Client: The target is a DUF4926 domain-containing protein from Rhodospirillales: MSRHELPPRDDANRRLGIAIGWDRPLNTYFVQVLDPTRDEEEPGFEILWKGTAFGEILSVDDAIALVAPWAEIPTDLRVLLILDRIRTA

The starting antibody Fv, numbered sequentially along each chain, is: VH: QVQLVQSGAEVKKPGASVKVSCKASGYTFIGRYIHWVRQAPGQGLEWMGRINLNNGEAKYAPRLQDRVTMTRDTSTSTVYMELSSLRSEDTAVYYCARRDFSPPPGAFVWGQGTTVTVSS VL: DVVMTQSPLSLPVTLGQPASISCKSSQSLSEEEFKERLNWFQQRPGQSPRRLIYKVSNRASGVPDRFSGSGSGTDFTLKISRVEAEDVGVYYCMQLSPSQSTFGQGTRLEIK

Here is the predicted structure of the unmutated complex.
């Protein structure tokens, strides 16, 4: 199980919780964008959460593409995510 | 890894009050609700209410709203559930629980439970 | 108040056979923003409950793939494709919402 918290892409996204990683039990990359200023039981709290089903996201590039609208992507993120899967697979 | 640790068992008489604590430890990044759920011996789960850790606002089950109060202490990461005017039918195990928004998905973290016995 | 009604309340099952538990809500849960409302919990004897299914059909991490959830509107189902000895316990559906949450009565699953 790995998790990388990502900085927001711009000021409009500053308050969002943004994460990407590898979920070994589900054999999938996951991406998560949450708005903690919203009620956790209301629409809009969970902006995005993909990689919640077995084998849903197997491409690191697909995972990065899903989170990229919200986050700055560190130059080493792709390599770190590949290593996370290999180390935990 | 969020953990919820509750206070110990209590024995009370009818008409008294009980206050159960629930301390969160580990990661508490996202999410703000702590739920309280009770289970009478041999019975099912009953949702009692929940409290917002950020602002202290609580919502209660309608059947209990006149007798239950939930509070928080942000300095110790602890929430409290107080049930007043106790009756024998309030004998139960009392749980605190919260959603875990950290991956892996779907976890709902529960405290170990607190047994409250109300007997004359 | 949303009332959640489970059936059966007692479910003896032969080891290795399928099991199915029904949960009906007194109000519709079909709207997209309310998909997060329907959950299934398992409680093994002497333990705290454990979430099995969230958002009607999503398995929580670590839950075996023999568990599945389905349904819409007012009718929801938990299925176990092949019951194992470790599945003994009580299963609850739960409606989770901003103002109020409610559990079903529970279904006791036993190996016969």
């Amino acid at each position: 199980m790995s998790r990388h918290e990502l900085p927001p892409r711009d000021d409009a996204n500053r308050r969002l919780g943004i994460a990407i990683g590898w979920d070994r039990p589900l054999n999938t990359y996951f991406v998560q964008v949450l708005d903690p200023t919203r009620d956790e039981e209301e629409p809009g709290f969970e902006i995005l959460w993909k990689g919640t089903a077995f084998g849903e996201i197997l491409s690191v590039d697909d995972a990065i593409a899903l989170v990229a609208p919200w986050a700055e992507i560190p130059t080493d993120l792709r390599v770190l995510l590949i290593l996370d899967r290999i180390r935990t697979a | 890894q969020v953990q919820l640790v509750q206070s110990g068992a209590e024995v009370k008489k009818p008409g008294a009050s009980v206050k159960v604590s629930c301390k969160a430890s580990g990661y508490t990044f996202i999410g703000r609700y702590i739920h309280w759920v009770r289970q009478a011996p041999g019975q099912g789960l009953e949702w009692m209410g929940r409290i917002n850790l950020n602002n202290g606002e609580a919502k209660y089950a309608p059947r209990l709203q006149d007798r239950v109060t939930m509070t928080r202490d942000t300095s110790t990461s602890t929430v409290y559930m107080e049930l007043s005017s106790l009756r024998s039918e309030d004998t139960a195990v009392y749980y605190c629980a919260r959603r875990d928004f950290s991956p892996p998905p779907g976890a709902f973290v529960w405290g170990q439970g607190t047994t409250v016995t109300v007997s004359s | 108040d949303v009332v959640m009604t489970q059936s059966p309340l007692s479910l003896p099952v032969t080891l290795g056979q399928p099991a199915s538990i029904s949960c009906k809500s007194s109000q519709s849960l079909s709207e997209e923003e309310f998909k997060e409302r329907l959950n299934w919990f398992q409680q093994r004897p002497g333990q705290s409950p454990r979430r099995l299914i969230y958002k009607v059909s999503n398995r929580a991490s670590g839950v075996p793939d023999r568990f599945s959830g389905s349904g819409s509107g007012t009718d929801f189902t938990l299925k176990i494709s092949r019951v194992e000895a470790e599945d003994v316990g009580v299963y609850y559906c739960m409606q989770l919402s901003p103002s109020q949450s409610t559990f079903g009565q529970g279904t006791r699953l036993e190996i016969k």

Consultant: Every effect here rests on a predicted interface, so structures and outcomes alike are computed rather than measured.

Client: What does the first trial, heavy F29L + heavy P105L + light Y54L, do?

Consultant: It gives a predicted loss. Heavy Pro105 originally rests against target Leu26, Trp49 and Thr52, while the other two positions only graze the target. The variant has no reliable pose, so its new contacts are unknown.

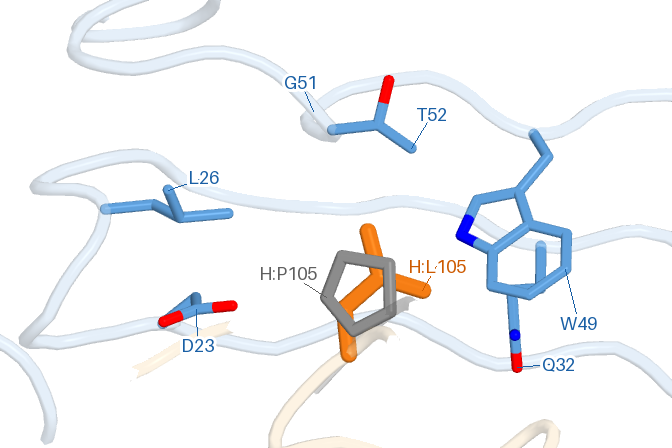
Heavy P105L, old side chain gray and new orange, with target Leu26, Trp49 and Thr52 in blue. Dashes in these pictures mark polar contacts in a single prediction; the text counts only contacts that most of the models share.

Client: And heavy Y33G + heavy R99P + light S97G?

Consultant: This is predicted to bind more weakly. In the template, our running best, heavy Tyr33 hydrogen-bonds to target Asp39, and heavy Arg99 forms a salt bridge with target Glu41. Glycine and proline cannot supply those side-chain bonds, which may explain why no convincing pose emerges.

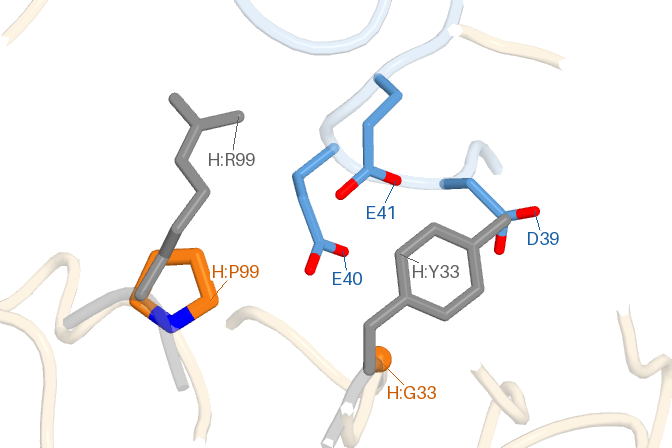
Heavy Y33G + heavy R99P beside target Asp39, Glu40 and Glu41.

Client: What about heavy G31P + light Y54F + light S61R?

Consultant: Another predicted loss. The original residues only brush target Glu40, Thr52 and Pro25, respectively, and the variant cannot be placed confidently, so contacts don't explain it.

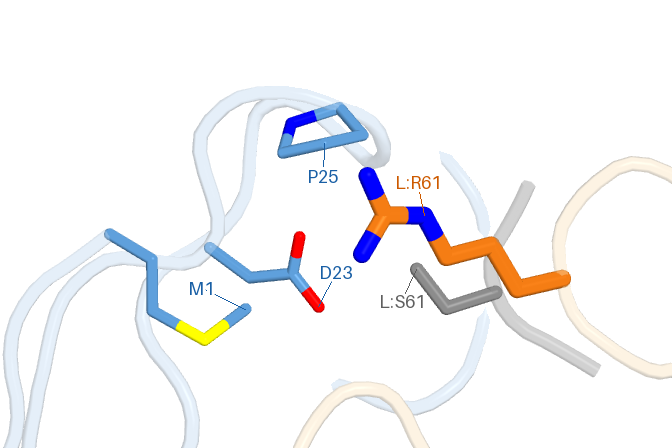
Light S61R near target Met1, Asp23 and Pro25.

Client: How does heavy I30L + heavy F101L + light L96I fare?

Consultant: It is predicted to bind much more weakly, with no dependable pose. In the template, heavy Ile30 and Phe101 both lean on target Phe45, and light Leu96 meets target Glu41. All the replacements stay hydrophobic, suggesting that shape matters somewhere among them.

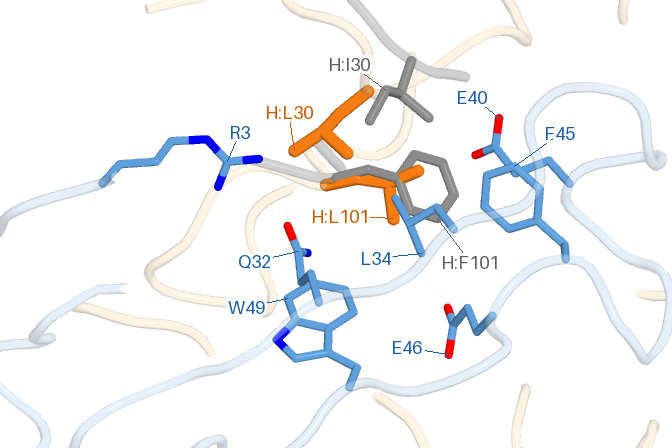
Heavy F101L + heavy I30L with target Leu34, Glu40 and Phe45.

Client: And heavy Y33F + heavy F101M + heavy P103A?

Consultant: A predicted loss, and the pose is uncertain. The mutations remove heavy Tyr33's hydroxyl, a possible partner for target Asp39, along with the rings that sit against target Phe45 and Phe30. Any could be responsible.

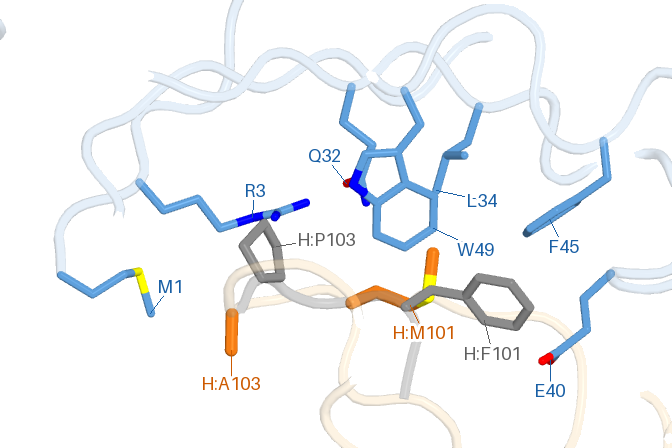
Heavy F101M + heavy P103A with target Met1, Phe45 and Trp49.

Client: What comes of heavy R99K + heavy P105R + light L38S?

Consultant: A large predicted gain makes this the template. Heavy Arg105 gives up proline's contact with target Leu26, keeps target Trp49 and Thr52, and adds a salt bridge to target Glu46. Arginine plausibly suits this spot because its long stem can pack while its positive tip reaches the acid.

Heavy Lys99 preserves the bonds to target Glu41 and the Glu40 backbone. Light position 38 has no stable contact either way, though light Glu36 now meets target Glu42 and Pro43, and light Pro98 reaches target Asp39. No mutation earns the credit alone.

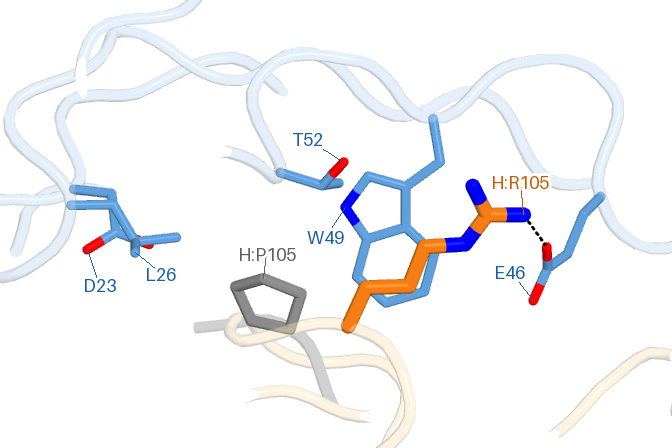
Heavy P105R among target Leu26, Glu46, Trp49 and Thr52.

Client: Next, heavy G31K + heavy K99R + light E33V?

Consultant: It is predicted to bind more weakly. The restored heavy Arg99 lacks the salt bridge to target Glu41 here, and heavy Arg32 and Tyr33 lose their backbone hydrogen bonds to target Glu40. Heavy Lys31 finds no steady partner, and light Val33 still touches target Pro43. New packing by heavy Phe29 apparently doesn't compensate.

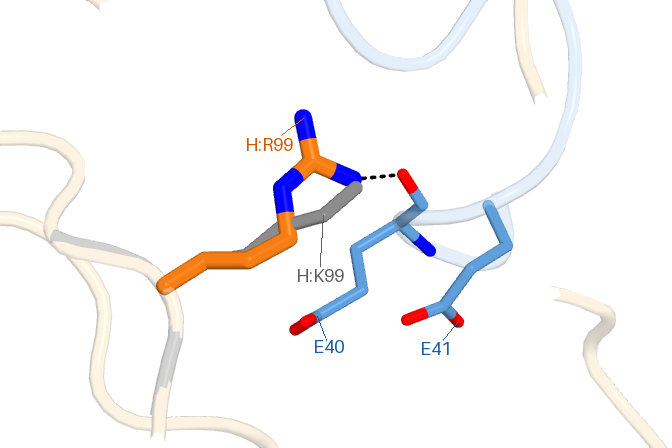
Heavy K99R beside target Glu40 and Glu41.

Client: And heavy L53R + heavy S102F + heavy A107G?

Consultant: This is predicted to bind more tightly and becomes the template. Where heavy Ser102 only skims target Trp49, the larger phenylalanine lies against target Met1 and Arg3. That added packing may help, although heavy positions 53 and 107, with no lasting target contact, could act indirectly.

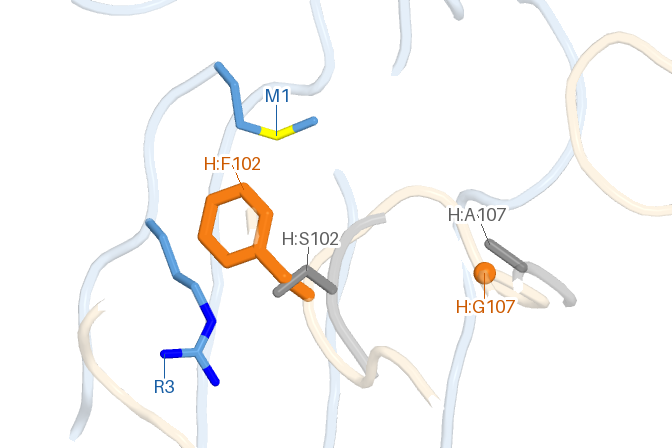
Heavy S102F + heavy A107G with target Met1 and Arg3.

Client: What about heavy R32A + heavy F101R + light S97E?

Consultant: The predicted loss is large, with no trustworthy pose. Alanine cannot replace heavy Arg32's hydrogen bonds to the backbone of target Pro36 and Arg38. Heavy Arg101 would also bring charge to hydrophobic target Leu34 and Phe45, and light Glu97 might repel target Glu41.

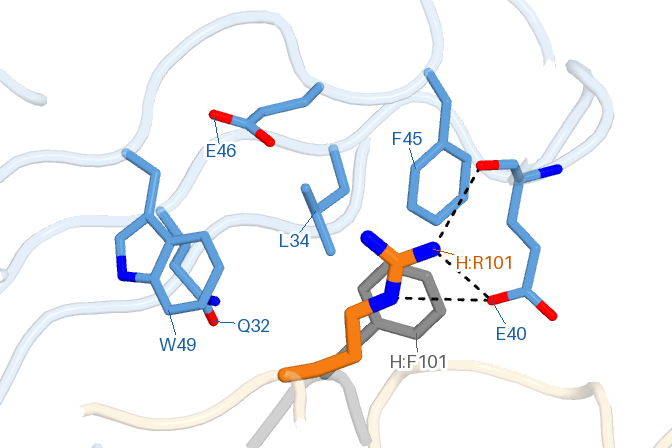
Heavy F101R with target Leu34, Glu40 and Phe45.

Client: How about heavy T28W + light K55H + light L96K?

Consultant: It is predicted to bind far more weakly. Heavy Trp28 gains packing against target Arg3 and Leu34, but light His55 drops lysine's salt bridge to target Glu46. Light Lys96 hardly reaches target Glu41, and heavy Lys99 loses its bond to the target Glu40 backbone. These losses seem to outweigh even a new salt bridge from heavy Arg50 to target Glu41.

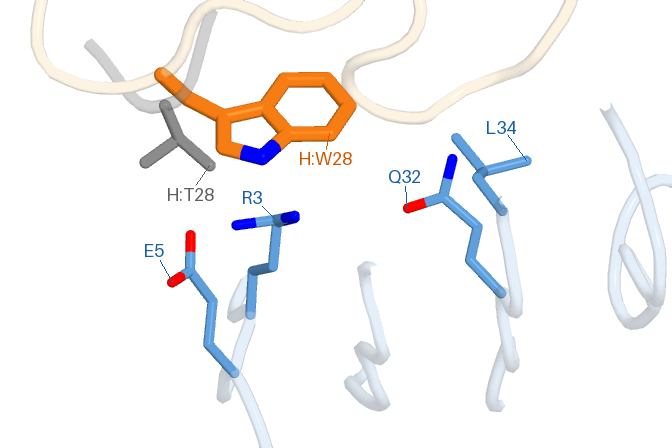
Heavy T28W near target Arg3 and Leu34.

Client: And heavy R53L + heavy F102S + heavy R105P?

Consultant: These reversions bring a predicted loss. Heavy Pro105 regains target Leu26 but cannot pair with target Glu46, and heavy Ser102 lets go of target Met1 and Arg3. That supports the earlier readings without separating the mutations.

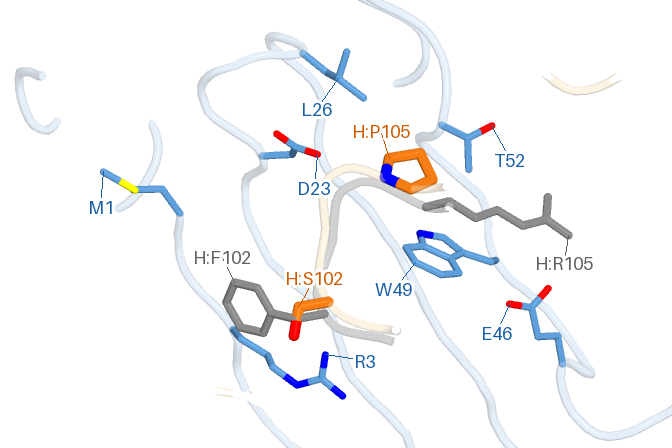
Heavy R105P + heavy F102S with target Met1, Arg3, Leu26 and Glu46.

Client: What does heavy R32S + heavy F101I + heavy F102I do?

Consultant: It produces a large predicted loss. Heavy Ser32 no longer bonds to target Pro36 and Arg38. Heavy Ile101 keeps target Phe45 but loses target Leu34 and Glu40, and heavy Ile102 loses target Met1. The shorter side chains probably lack the reach.

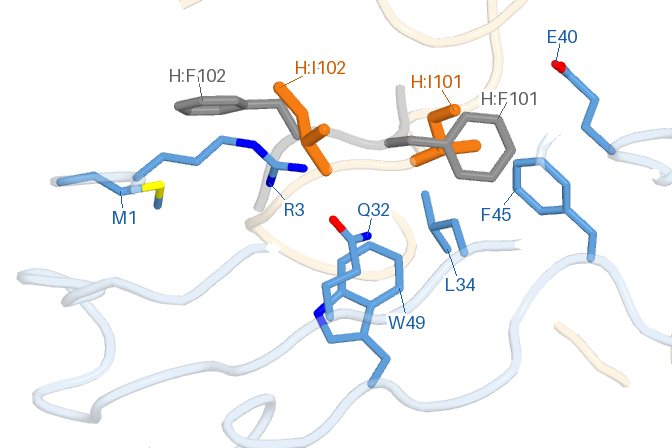
Heavy F101I + heavy F102I with target Met1, Arg3, Leu34 and Phe45.

Client: And heavy I30Y + heavy Y33N + heavy F102S?

Consultant: Predicted binding is about unchanged, so the template stays. Heavy Tyr30 adds contact with target Phe45. Heavy Asn33 gives up ring packing but hydrogen-bonds to target Glu41 as well as Asp39. These additions may offset what heavy Ser102 loses at target Met1 and Arg3.

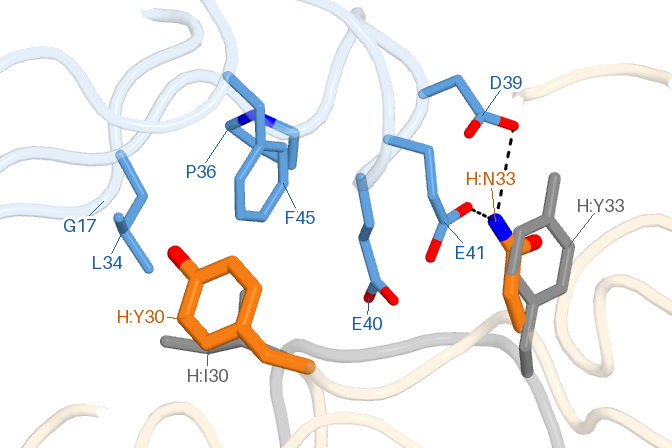
Heavy Y33N + heavy I30Y with target Leu34, Asp39, Glu41 and Phe45.

Client: What about heavy K99E + heavy R105W + light R37N?

Consultant: This is predicted to bind much more weakly, and its pose is unresolved. Each mutation removes a positive charge near an acidic surface, including the heavy-chain partners of target Glu41 and Glu46. Heavy Glu99 probably adds repulsion.

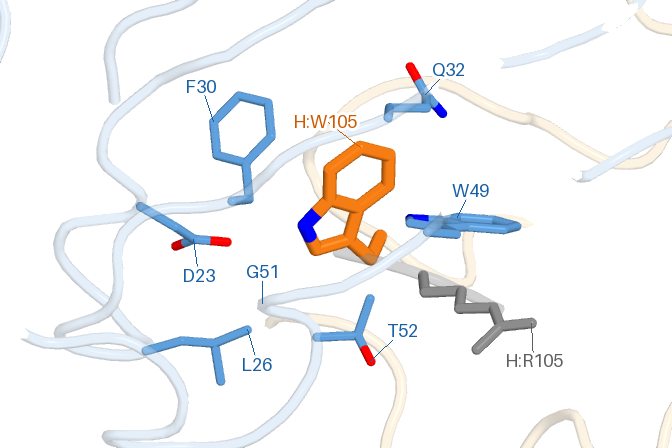
Heavy R105W with target Leu26, Trp49 and Thr52.

Client: How does heavy I30L + heavy R105F + light E36Q fare?

Consultant: A large predicted loss follows. Heavy Phe105 settles against target Phe30, Gln32 and Trp49 but cannot form the salt bridge to target Glu46, suggesting that packing is a poor substitute. Heavy Leu30 keeps target Leu34, but light Gln36 loses target Pro43, so the blame may be shared.

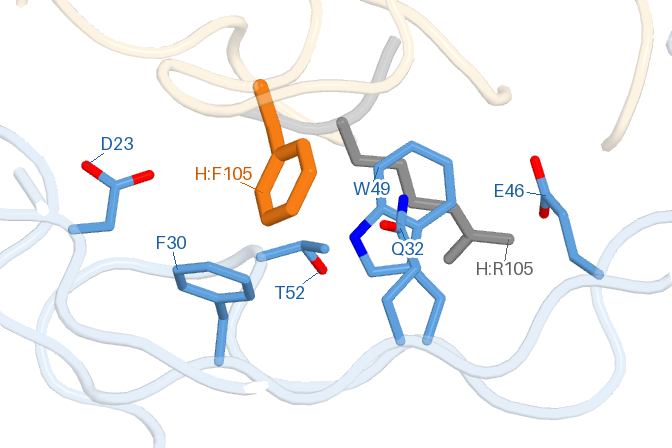
Heavy R105F among target Phe30, Gln32, Glu46 and Trp49.

Client: And heavy T28V + heavy G31P + light P98R?

Consultant: It is predicted to bind far more weakly. Light Pro98 fits against target Asp39, Glu41 and Glu42, whereas arginine keeps only the first and forms no salt bridge despite its charge. The heavy positions make little contact before or after, although heavy Pro31 could strain its loop.

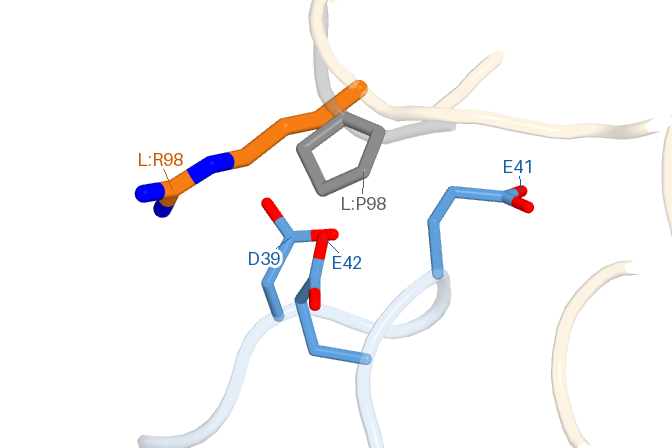
Light P98R beside target Asp39, Glu41 and Glu42.

Client: What about heavy R32G + heavy R105T + light K55R?

Consultant: The result is a large predicted loss. Light Arg55 preserves its salt bridge to target Glu46, but heavy Thr105 only packs, and heavy Gly32 cannot reach the backbone of target Pro36 and Arg38. The missing heavy-chain arginines are the likelier cause.

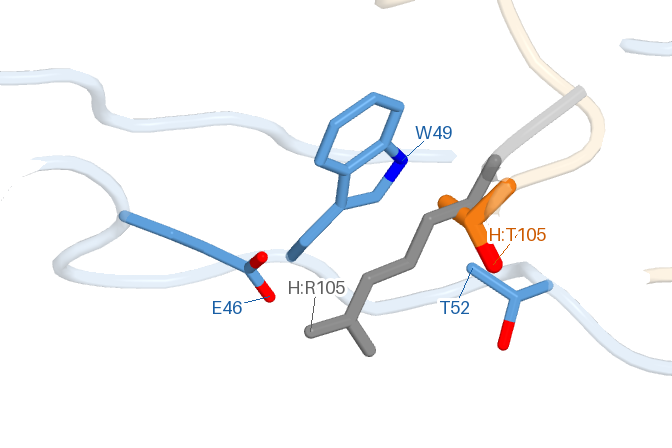
Heavy R105T with target Glu46, Trp49 and Thr52.

Client: Which design is best overall?

Consultant: The template from the eighth trial, carrying heavy L53R + R99K + S102F + P105R + A107G and light L38S. It is predicted to bind much more tightly than the start, with moderate confidence in the interface. Its sequence is: VH: QVQLVQSGAEVKKPGASVKVSCKASGYTFIGRYIHWVRQAPGQGLEWMGRINRNNGEAKYAPRLQDRVTMTRDTSTSTVYMELSSLRSEDTAVYYCARKDFFPPRGGFVWGQGTTVTVSS VL: DVVMTQSPLSLPVTLGQPASISCKSSQSLSEEEFKERSNWFQQRPGQSPRRLIYKVSNRASGVPDRFSGSGSGTDFTLKISRVEAEDVGVYYCMQLSPSQSTFGQGTRLEIK

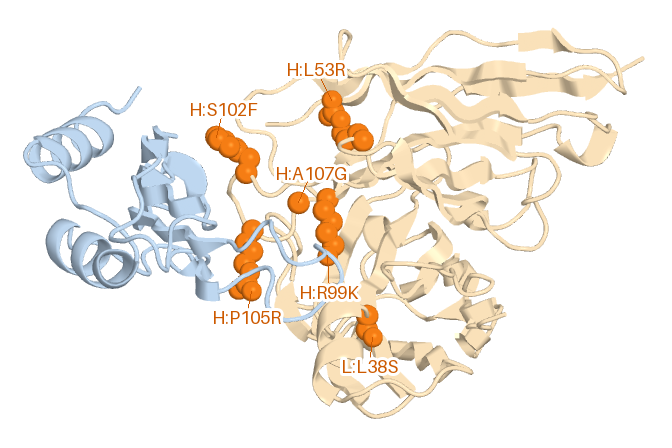
The final complex, target pale blue and binder pale orange, with side chains that differ from the start as orange spheres.

Client: So what does this target want from a binder?

Consultant: The predictions favor well-placed positive charges facing its acids: heavy Lys99 at target Glu41, and heavy Arg105 and light Lys55 at target Glu46. They also favor hydrogen bonds into the target loop from Pro36 to Glu41, supplied by heavy Arg32 and by tyrosine, or perhaps asparagine, at heavy position 33.

For packing, they prefer aromatic heavy Phe101 against target Leu34 and Phe45, with nonpolar light Leu96 and Pro98 along the acidic loop. Heavy Phe102 looks useful but dispensable when other contacts compensate.

They disfavor removing the salt bridges, shortening heavy Arg32, replacing heavy Phe101, or putting charges at light positions 96 and 98 merely because acids are nearby. Since every trial combines mutations, each preference remains an inference.